Reviewing a minibinder against nucleoside diphosphate kinase

A phenylalanine on a target helix presents its aromatic ring at this site on nucleoside diphosphate kinase from Verrucomicrobiota. Elsewhere in the site, loops supply a pair of adjacent methionines and an assortment of polar and charged side chains.

Target sequence: MEETLIILKPDCMEKRIAGEVISRFEKAGFDIVASKIMQLDGSILREHYAHVADKPFFPEIEAFMSSCPVMPMILSGDDVIAKVRELLGPTNSQEAPAGTIRGDLGTDMMRNVVHASDGPDTAAVEKKRFFPEL

Starting binder, 82 residues: QSFEELKEEILEMAREFGMKYVDELAKVLERVLRDRSPSLAKLAIREIQRILSRDKGMTDMEKQAVYAYASQFVRRVIAAAQ

This is the structural model for those sequences.
Amino acid sequence: MEETLIILKPDCMEKRIAGEVISRFEKAGFDIVASKIMQLDGSILREHYAHVADKPFFPEIEAFMSSCPVMPMILSGDDVIAKVRELLGPTNSQEAPAGTIRGDLGTDMMRNVVHASDGPDTAAVEKKRFFPEL
Amino acid sequence: QSFEELKEEILEMAREFGMKYVDELAKVLERVLRDRSPSLAKLAIREIQRILSRDKGMTDMEKQAVYAYASQFVRRVIAAAQ
Repeated sequence: MEETLIILKPDCMEKRIAGEVISRFEKAGFDIVASKIMQLDGSILREHYAHVADKPFFPEIEAFMSSCPVMPMILSGDDVIAKVRELLGPTNSQEAPAGTIRGDLGTDMMRNVVHASDGPDTAAVEKKRFFPEL
Repeated sequence: QSFEELKEEILEMAREFGMKYVDELAKVLERVLRDRSPSLAKLAIREIQRILSRDKGMTDMEKQAVYAYASQFVRRVIAAAQ
């Protein structure tokens, strides 16, 4: 059974729409394998955003992603990586269709409710990063 | 570090990620730096997102990094003008 890593981002938690998002995952037929509430710190964020951790505006990304506790989750299902990304819609919430999580609930390209792994290799790395205890 | 230097750093990062429409991004950032208009800040940020959305070769996280940096540049330029 394929698994993917998602994170309910700070905008999701701040808007108190986590329940709505989780309901949509369950209605789509995905199983919740793991979840936790987690305060992201500089160490994990520099790892997750390694491609820009040394750039001048990285502190702005760090400030947003650490602004409140978030909810990483592992979802499982048939073709779940692709199906989760379809349910979310495009990265830019302002172009996401109605009926998608980002189209209904998102704000912009960064405040787009949910981070989701973009492929099998990424999913394997991110599951280990956010759930090393499993 | 000057805003012109920060603009060039954003564009260089975008080029490193292989962004196709870097020239369009540059024009938006140059207009913001020239005009410094609070009323146009939202339009500039929206345009940055449209430019990035058209790029099919960048990963979502690369697009988000360029977006975060470019949008913060816009906000800082506007804040400095007030």

All structures and binding outcomes here are predictions, with no experiment behind them.

In the starting design, binder helices 1 and 4 meet around that phenylalanine, Phe57, while helices 3 and 4 cover the target's Met109 and Met110 loop. Each variant is built on and compared with the reference, meaning the best design so far.

The mutation p.Gln64Asp, in helix 4, makes predicted binding much weaker. Binder Gln64 lies against target Thr91, Met109 and Met110 and hydrogen-bonds to the Met109 backbone, whereas the variant has no reliable docking. Aspartate may be too short to reach a partner, leaving its charge poorly compensated.

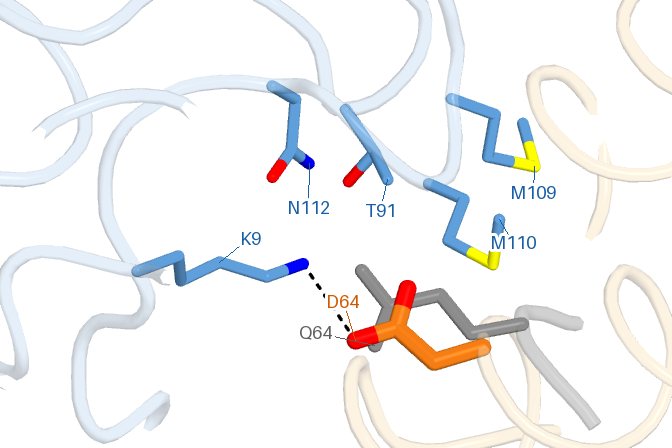
The p.Gln64Asp site, with the old side chain gray, the new one orange, and target residues including Lys9, Met109 and Asn112 blue. The close-ups each come from a single predicted structure, whose polar contacts are dashed; a bond that most other predictions lack is treated as absent in the text.

Set against the reference, the p.Glu9Ala variant is predicted to bind about the same. Binder Glu9, in helix 1, only grazes target Pro56, so alanine probably has little to lose. A hydrogen bond from binder Ser53 to target Glu95 also disappears, and the mutation is not kept.

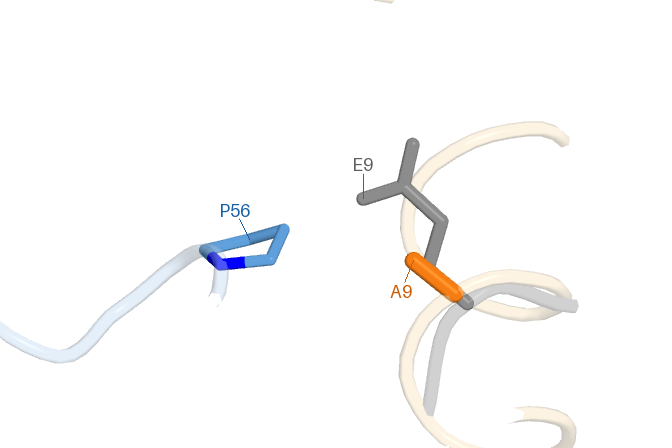
The p.Glu9Ala site beside target Pro56.

After p.Leu6Met/p.Met13Leu/p.Met61Lys/p.Tyr69Leu, predicted affinity is lower. Binder helix 1 loses its packing on target Phe57 and loosens at Lys55. In helix 4, Leu69 still touches Phe57 but gives up tyrosine's backbone hydrogen bonds and its packing on target Lys55, Phe58 and Ile61. Binder Lys61 gains a salt bridge to target Glu126, though close to the like-charged Arg129. Thinner hydrophobic coverage plausibly contributes to the decline.

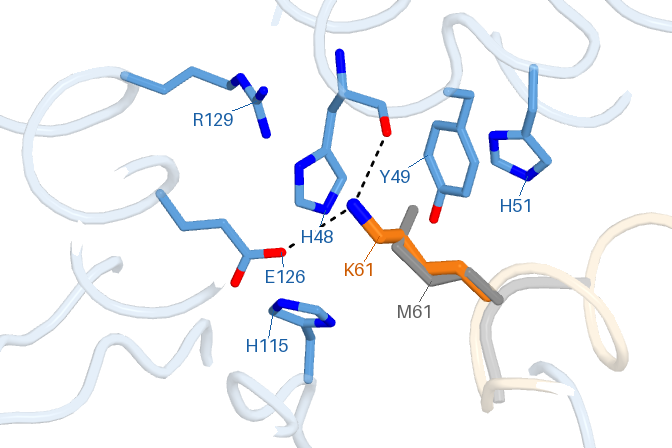
The p.Met61Lys site with target His48, Tyr49, Glu126 and Arg129.

If the binder acquires p.Leu52Phe/p.Ala68Ser/p.Phe73Gln, the complex is expected to be far less stable. In the reference, Leu52 in helix 3 rests on target Met109, while in helix 4 Ala68 meets target Ile61 and Phe73 brushes Phe57. The variant finds no convincing placement, perhaps because of added bulk at 52 or added polarity facing hydrophobic residues.

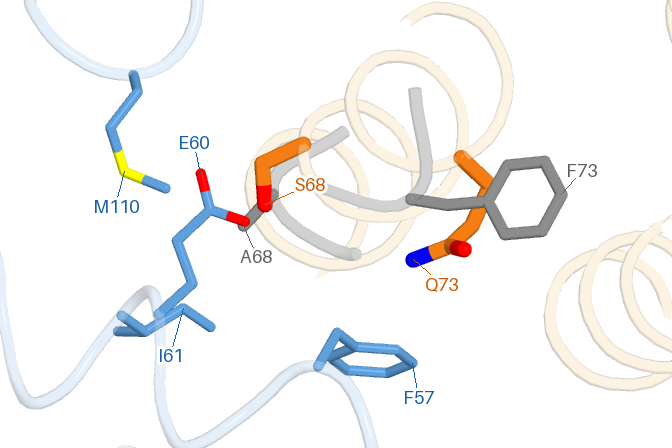
The p.Ala68Ser/p.Phe73Gln sites with target Phe57, Glu60, Ile61 and Met110.

What p.Leu52Glu does to predicted binding is improve it, and this variant becomes the reference. Glutamate packs against target Met109 as leucine does, presumably through its methylene groups. Elsewhere, binder Met13 replaces Leu6 and Ile10 on target Phe57, binder Ser53 and Thr59 settle against target Glu95 and Asp118, and binder Glu16 loses its salt bridge to target Lys55. The local contact alone does not explain the gain.

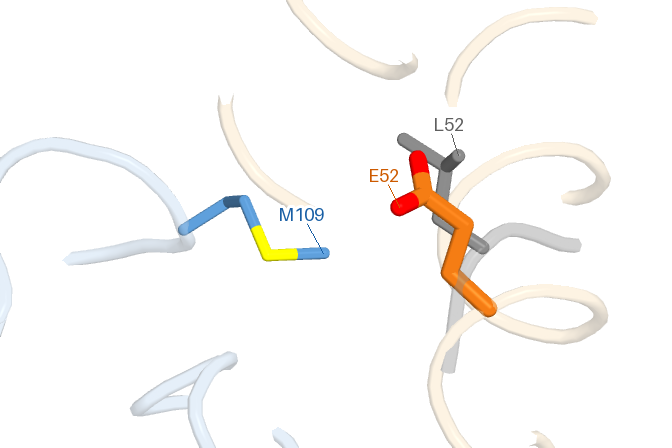
The p.Leu52Glu site beside target Met109.

Introducing p.Ala65Tyr makes modelled binding far weaker. Binder Ala65, in helix 4, now sits against target Phe57, and with tyrosine there the complex has no dependable arrangement. The ring is probably too large for the space.

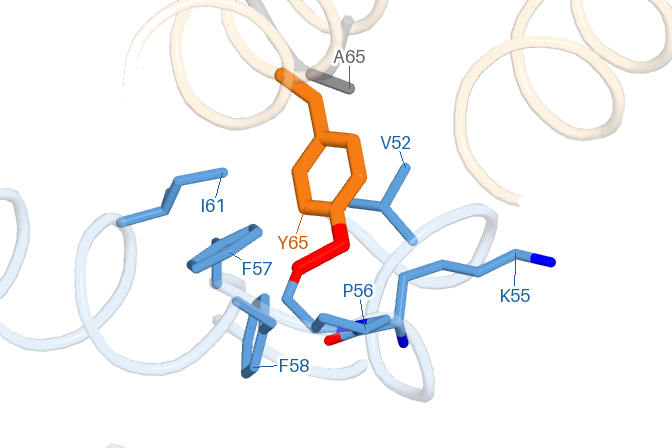
The p.Ala65Tyr site with target Val52, Phe57, Phe58 and Ile61.

Compared with the reference, the p.Gln64Glu/p.Ala65Ile/p.Tyr69Phe/p.Gln72Ala variant is predicted to bind tighter, and all these helix 4 mutations are carried forward. Binder Glu64 gives up the hydrogen bond to the target's Met109 backbone, keeps the one to Asn112 and forms a salt bridge with Lys9. Binder Ile65 reaches target Tyr49, Val52 and Ile61. Where binder Tyr69 meets just target Pro56 and Phe57, Phe69 nestles among Lys55, Phe57, Phe58 and Ile61. Binder Ala72 loses a hydrogen bond to the target's Pro56 backbone but lies against Phe57 and Glu60. Charge pairing and fuller hydrophobic packing may both help, though their shares cannot be separated.

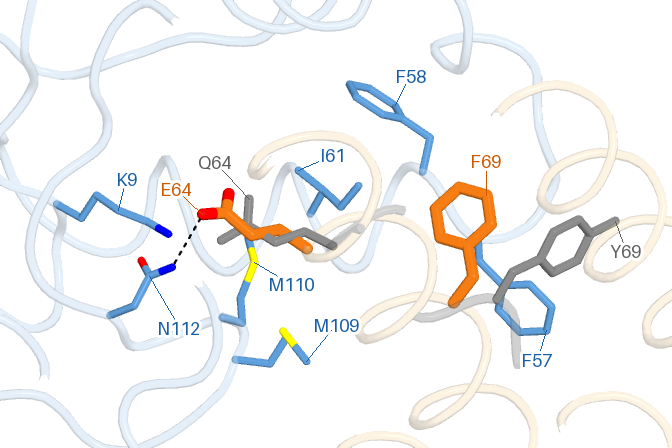
The p.Gln64Glu/p.Tyr69Phe sites with target Lys9, Phe57, Phe58, Ile61 and Asn112.

With p.Met61Gln/p.Ile65Asn/p.Phe69Tyr/p.Phe73Trp, computed affinity is much lower. The original helix 4 residues cover target His48, Tyr49, Val52 and the Phe57 patch, and the variant cannot be placed with confidence. Making this face more polar or bulkier likely spoils its fit.

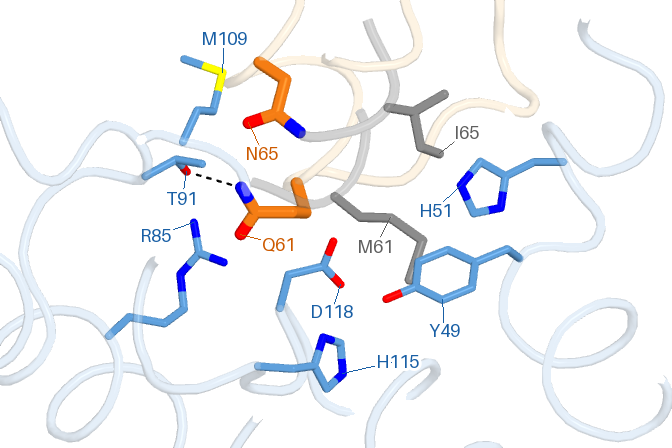
The p.Met61Gln/p.Ile65Asn sites with target Tyr49, His51, Thr91 and His115.

Should the binder take on p.Ile10Arg/p.Glu64Leu/p.Ala72Glu, the modelled complex is much less stable. No trustworthy docking emerges. Leucine cannot reproduce glutamate's bonds to target Lys9 and Asn112. Binder positions 10 and 72, both against target Phe57, also become charged, and the latter may repel target Glu60.

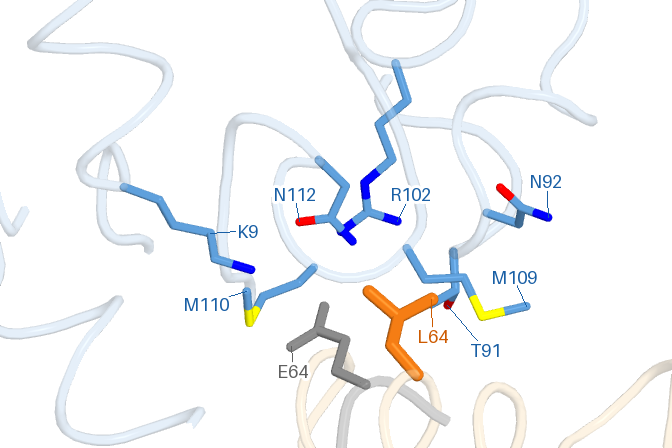
The p.Glu64Leu site with target Lys9, Met110 and Asn112.

The effect of p.Glu9Gln/p.Met13Phe/p.Ala68Pro/p.Phe73Met on predicted binding is to reduce it sharply. In the reference these positions touch target Pro56, Lys55, Ile61 and Phe57 respectively, while the variant has no settled binding mode. Proline, which disrupts helical hydrogen bonding, is a natural suspect within helix 4, but it is not tested alone.

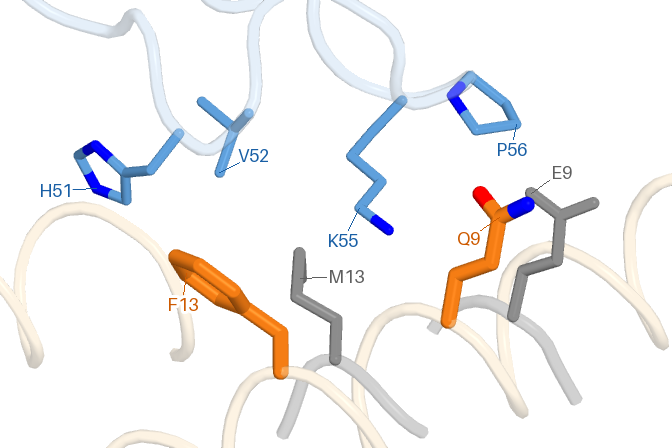
The p.Met13Phe/p.Glu9Gln sites with target His51, Val52, Lys55 and Pro56.

The mutation p.Ala41Val leaves predicted binding essentially no different. Neither side chain at this helix 3 position makes lasting contact with the target. A salt bridge from binder Arg75 to target Glu60 drops out at no evident cost, and the reference stands.

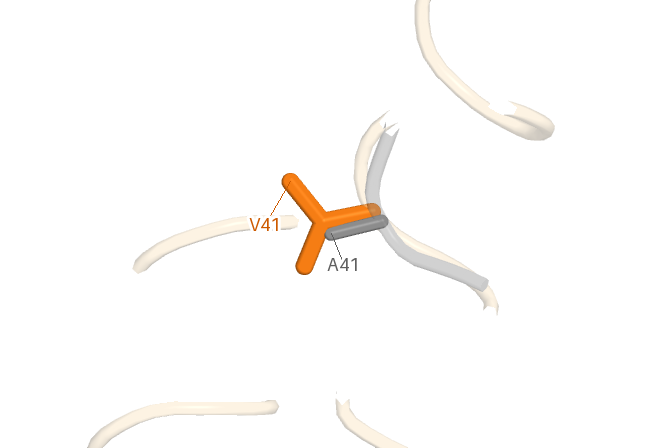
The p.Ala41Val site, with no target residue near enough to draw.

Relative to the reference, the p.Gln1Ser/p.Glu64Ile/p.Phe69Trp/p.Phe73Asp variant is expected to bind far more weakly. Its position on the target is unresolved. The binder's terminal Gln1 only skims target Pro56, so likelier causes are the loss of a partner for target Lys9, a larger ring at 69, and a carboxylate beside target Phe57.

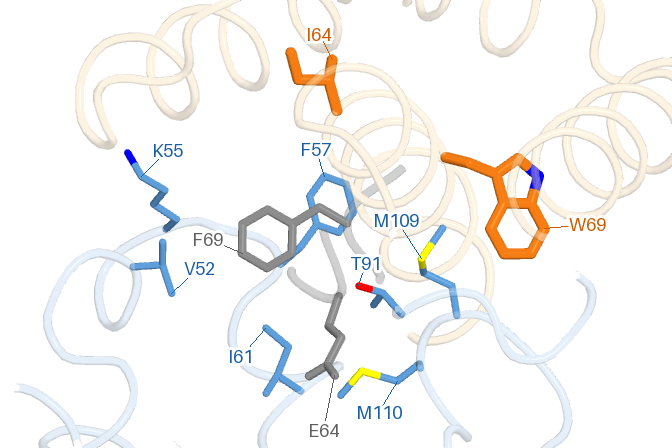
The p.Phe69Trp/p.Glu64Ile sites, laid onto the reference pose, with target Lys55, Phe57, Met109 and Met110.

After p.Leu6Glu/p.Gln49Met/p.Glu64Gln/p.Phe69Trp, modelled affinity is lower. Binder Glu6 lacks leucine's contact with target Phe57, and Met49 in helix 3 loses glutamine's hydrogen bond to the target's Met109 backbone. Binder Gln64 bonds to that backbone but forfeits the salt bridge to target Lys9. Binder Trp69 keeps target Lys55 and Phe57 while losing Phe58 and Ile61, which suggests that the larger ring sits less deeply.

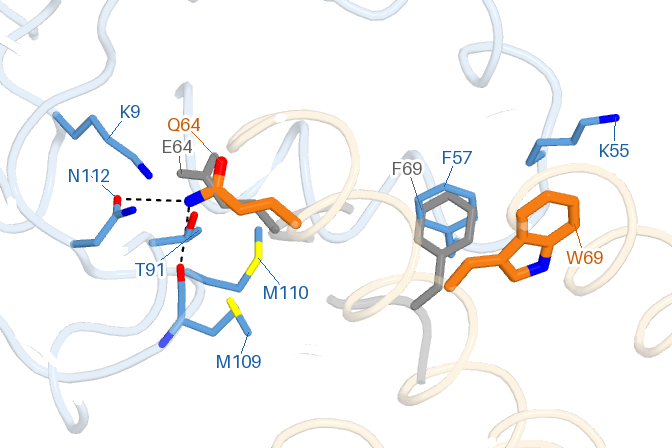
The p.Glu64Gln/p.Phe69Trp sites with target Lys9, Lys55, Phe57 and Met109.

Once the binder acquires p.Met13Ile/p.Ala41Val/p.Glu52Leu, the complex is predicted to be more stable, making this the new reference. Binder Ile13 and Leu52 keep their predecessors' contacts with target Lys55 and Met109. Binder Gln49 adds packing on target Asn92, and binder Arg75 loses its bridge to target Glu60. These small shifts do not explain the gain, particularly as Val41 alone is neutral and Leu52 reverses an earlier improvement. The preference at 52 may depend on the surrounding sequence.

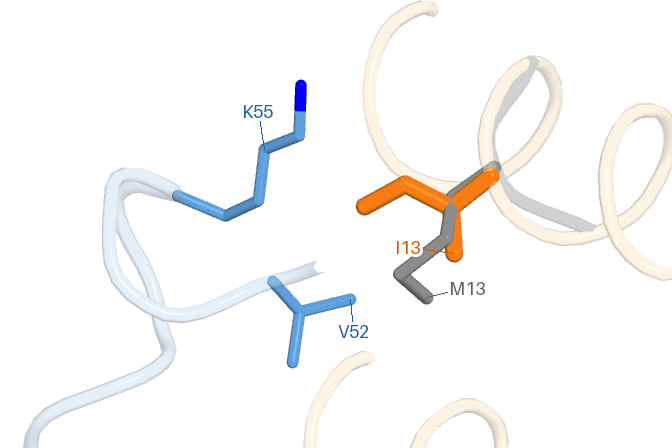
The p.Met13Ile site with target Val52 and Lys55.

What p.Leu52Phe does to computed binding is reduce it. The ring still rests on target Met109, but nearby binder Gln49 loses its packing on target Asn92 and its hydrogen bonds to Gln94 and the Met109 backbone. The extra bulk seems to dislodge that network, and a new salt bridge from binder Glu9 to target Lys55 does not compensate.

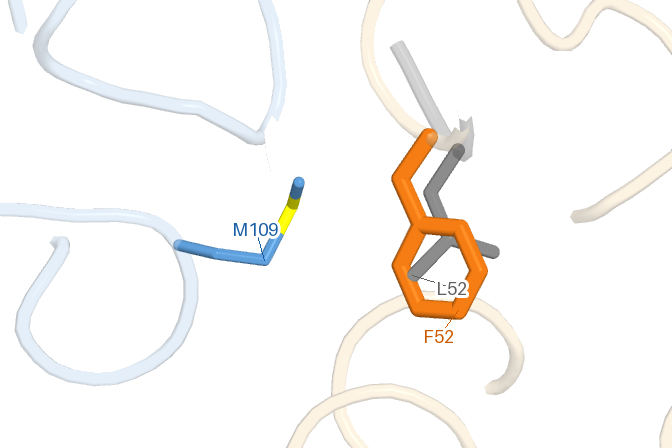
The p.Leu52Phe site beside target Met109.

Together, p.Ile13Phe/p.Gln49Gly/p.Thr59Ser/p.Phe69Trp make predicted binding weaker. Binder Phe13 stays on target Lys55, but Gly49 offers only a backbone hydrogen bond to target Asn92 in place of glutamine's network. Ser59, in a binder loop, lets go of target Asp118, and binder Trp69 misses target Val52, Phe58 and Ile61. Any of these losses could contribute.

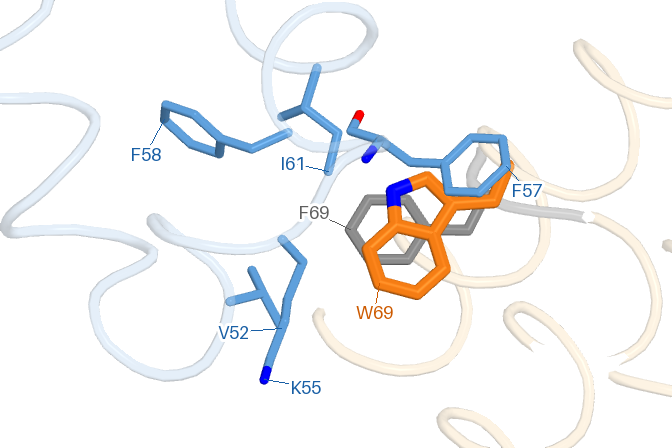
The p.Phe69Trp site with target Val52, Lys55, Phe57, Phe58 and Ile61.

Against the reference, the p.Thr59Ser/p.Glu64Gln/p.Phe69Trp/p.Ala72Tyr variant is predicted to bind more weakly. Binder Ser59 holds on to target Asp118 this time, but Gln64 again lacks the bridge to target Lys9, and Trp69 reaches only target Lys55 and Phe57. Binder Tyr72 lies on target Pro56 and Phe57, possibly displacing binder Leu6 and Glu9, which lose their contacts there.

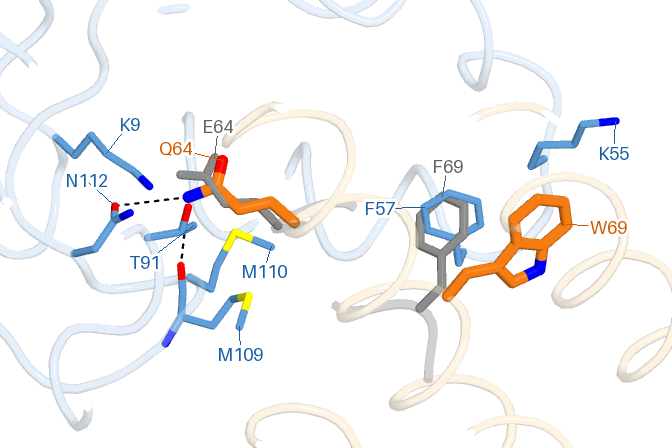
The p.Glu64Gln/p.Phe69Trp sites with target Lys9, Phe57, Met110 and Asn112.

The best design overall is the starting binder with p.Met13Ile/p.Ala41Val/p.Gln64Glu/p.Ala65Ile/p.Tyr69Phe/p.Gln72Ala. It is predicted to bind far better than the start, through a confidently modelled interface.

Final sequence: QSFEELKEEILEIAREFGMKYVDELAKVLERVLRDRSPSLVKLAIREIQRILSRDKGMTDMEKEIVYAFASAFVRRVIAAAQ

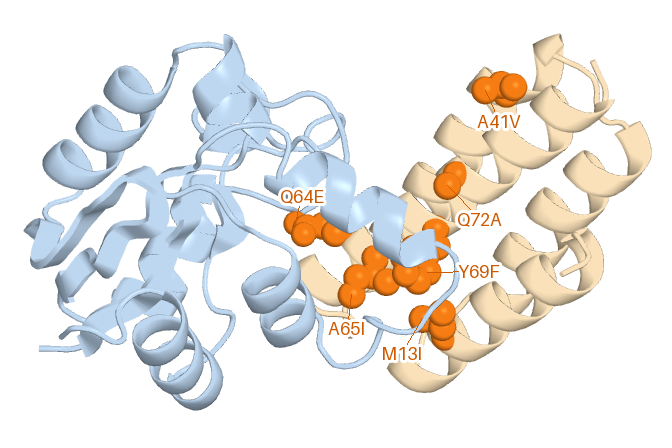
The final complex, with the target pale blue, the binder pale orange, and side chains that differ from the start as orange spheres.

The predictions favor a binder whose helix 4 carries the interface with snug hydrophobic side chains: Met61 on target His48 and Tyr49, Ile65 and Phe69 across Val52 and Ile61, and alanines at 68 and 72. Binder Phe69, Phe73, Leu6 and Ile10 gather around target Phe57. At binder position 64, the favored design has a glutamate long enough to reach target Lys9 and Asn112, with glutamine also supporting a docked complex. Around target Met109, the models favor binder Gln49 for its hydrogen bonds and a medium-sized leucine or glutamate at 52, alongside the unvaried Tyr67.

Single mutations argue against aspartate at binder position 64, tyrosine at 65 and phenylalanine at 52. With less certainty, since the evidence comes from combined mutations, the predictions also disfavor hydrophobic residues at 64, tryptophan at 69, replacing Gln49, proline within helix 4, and new polar or charged side chains on the face that covers target Phe57 and Ile61.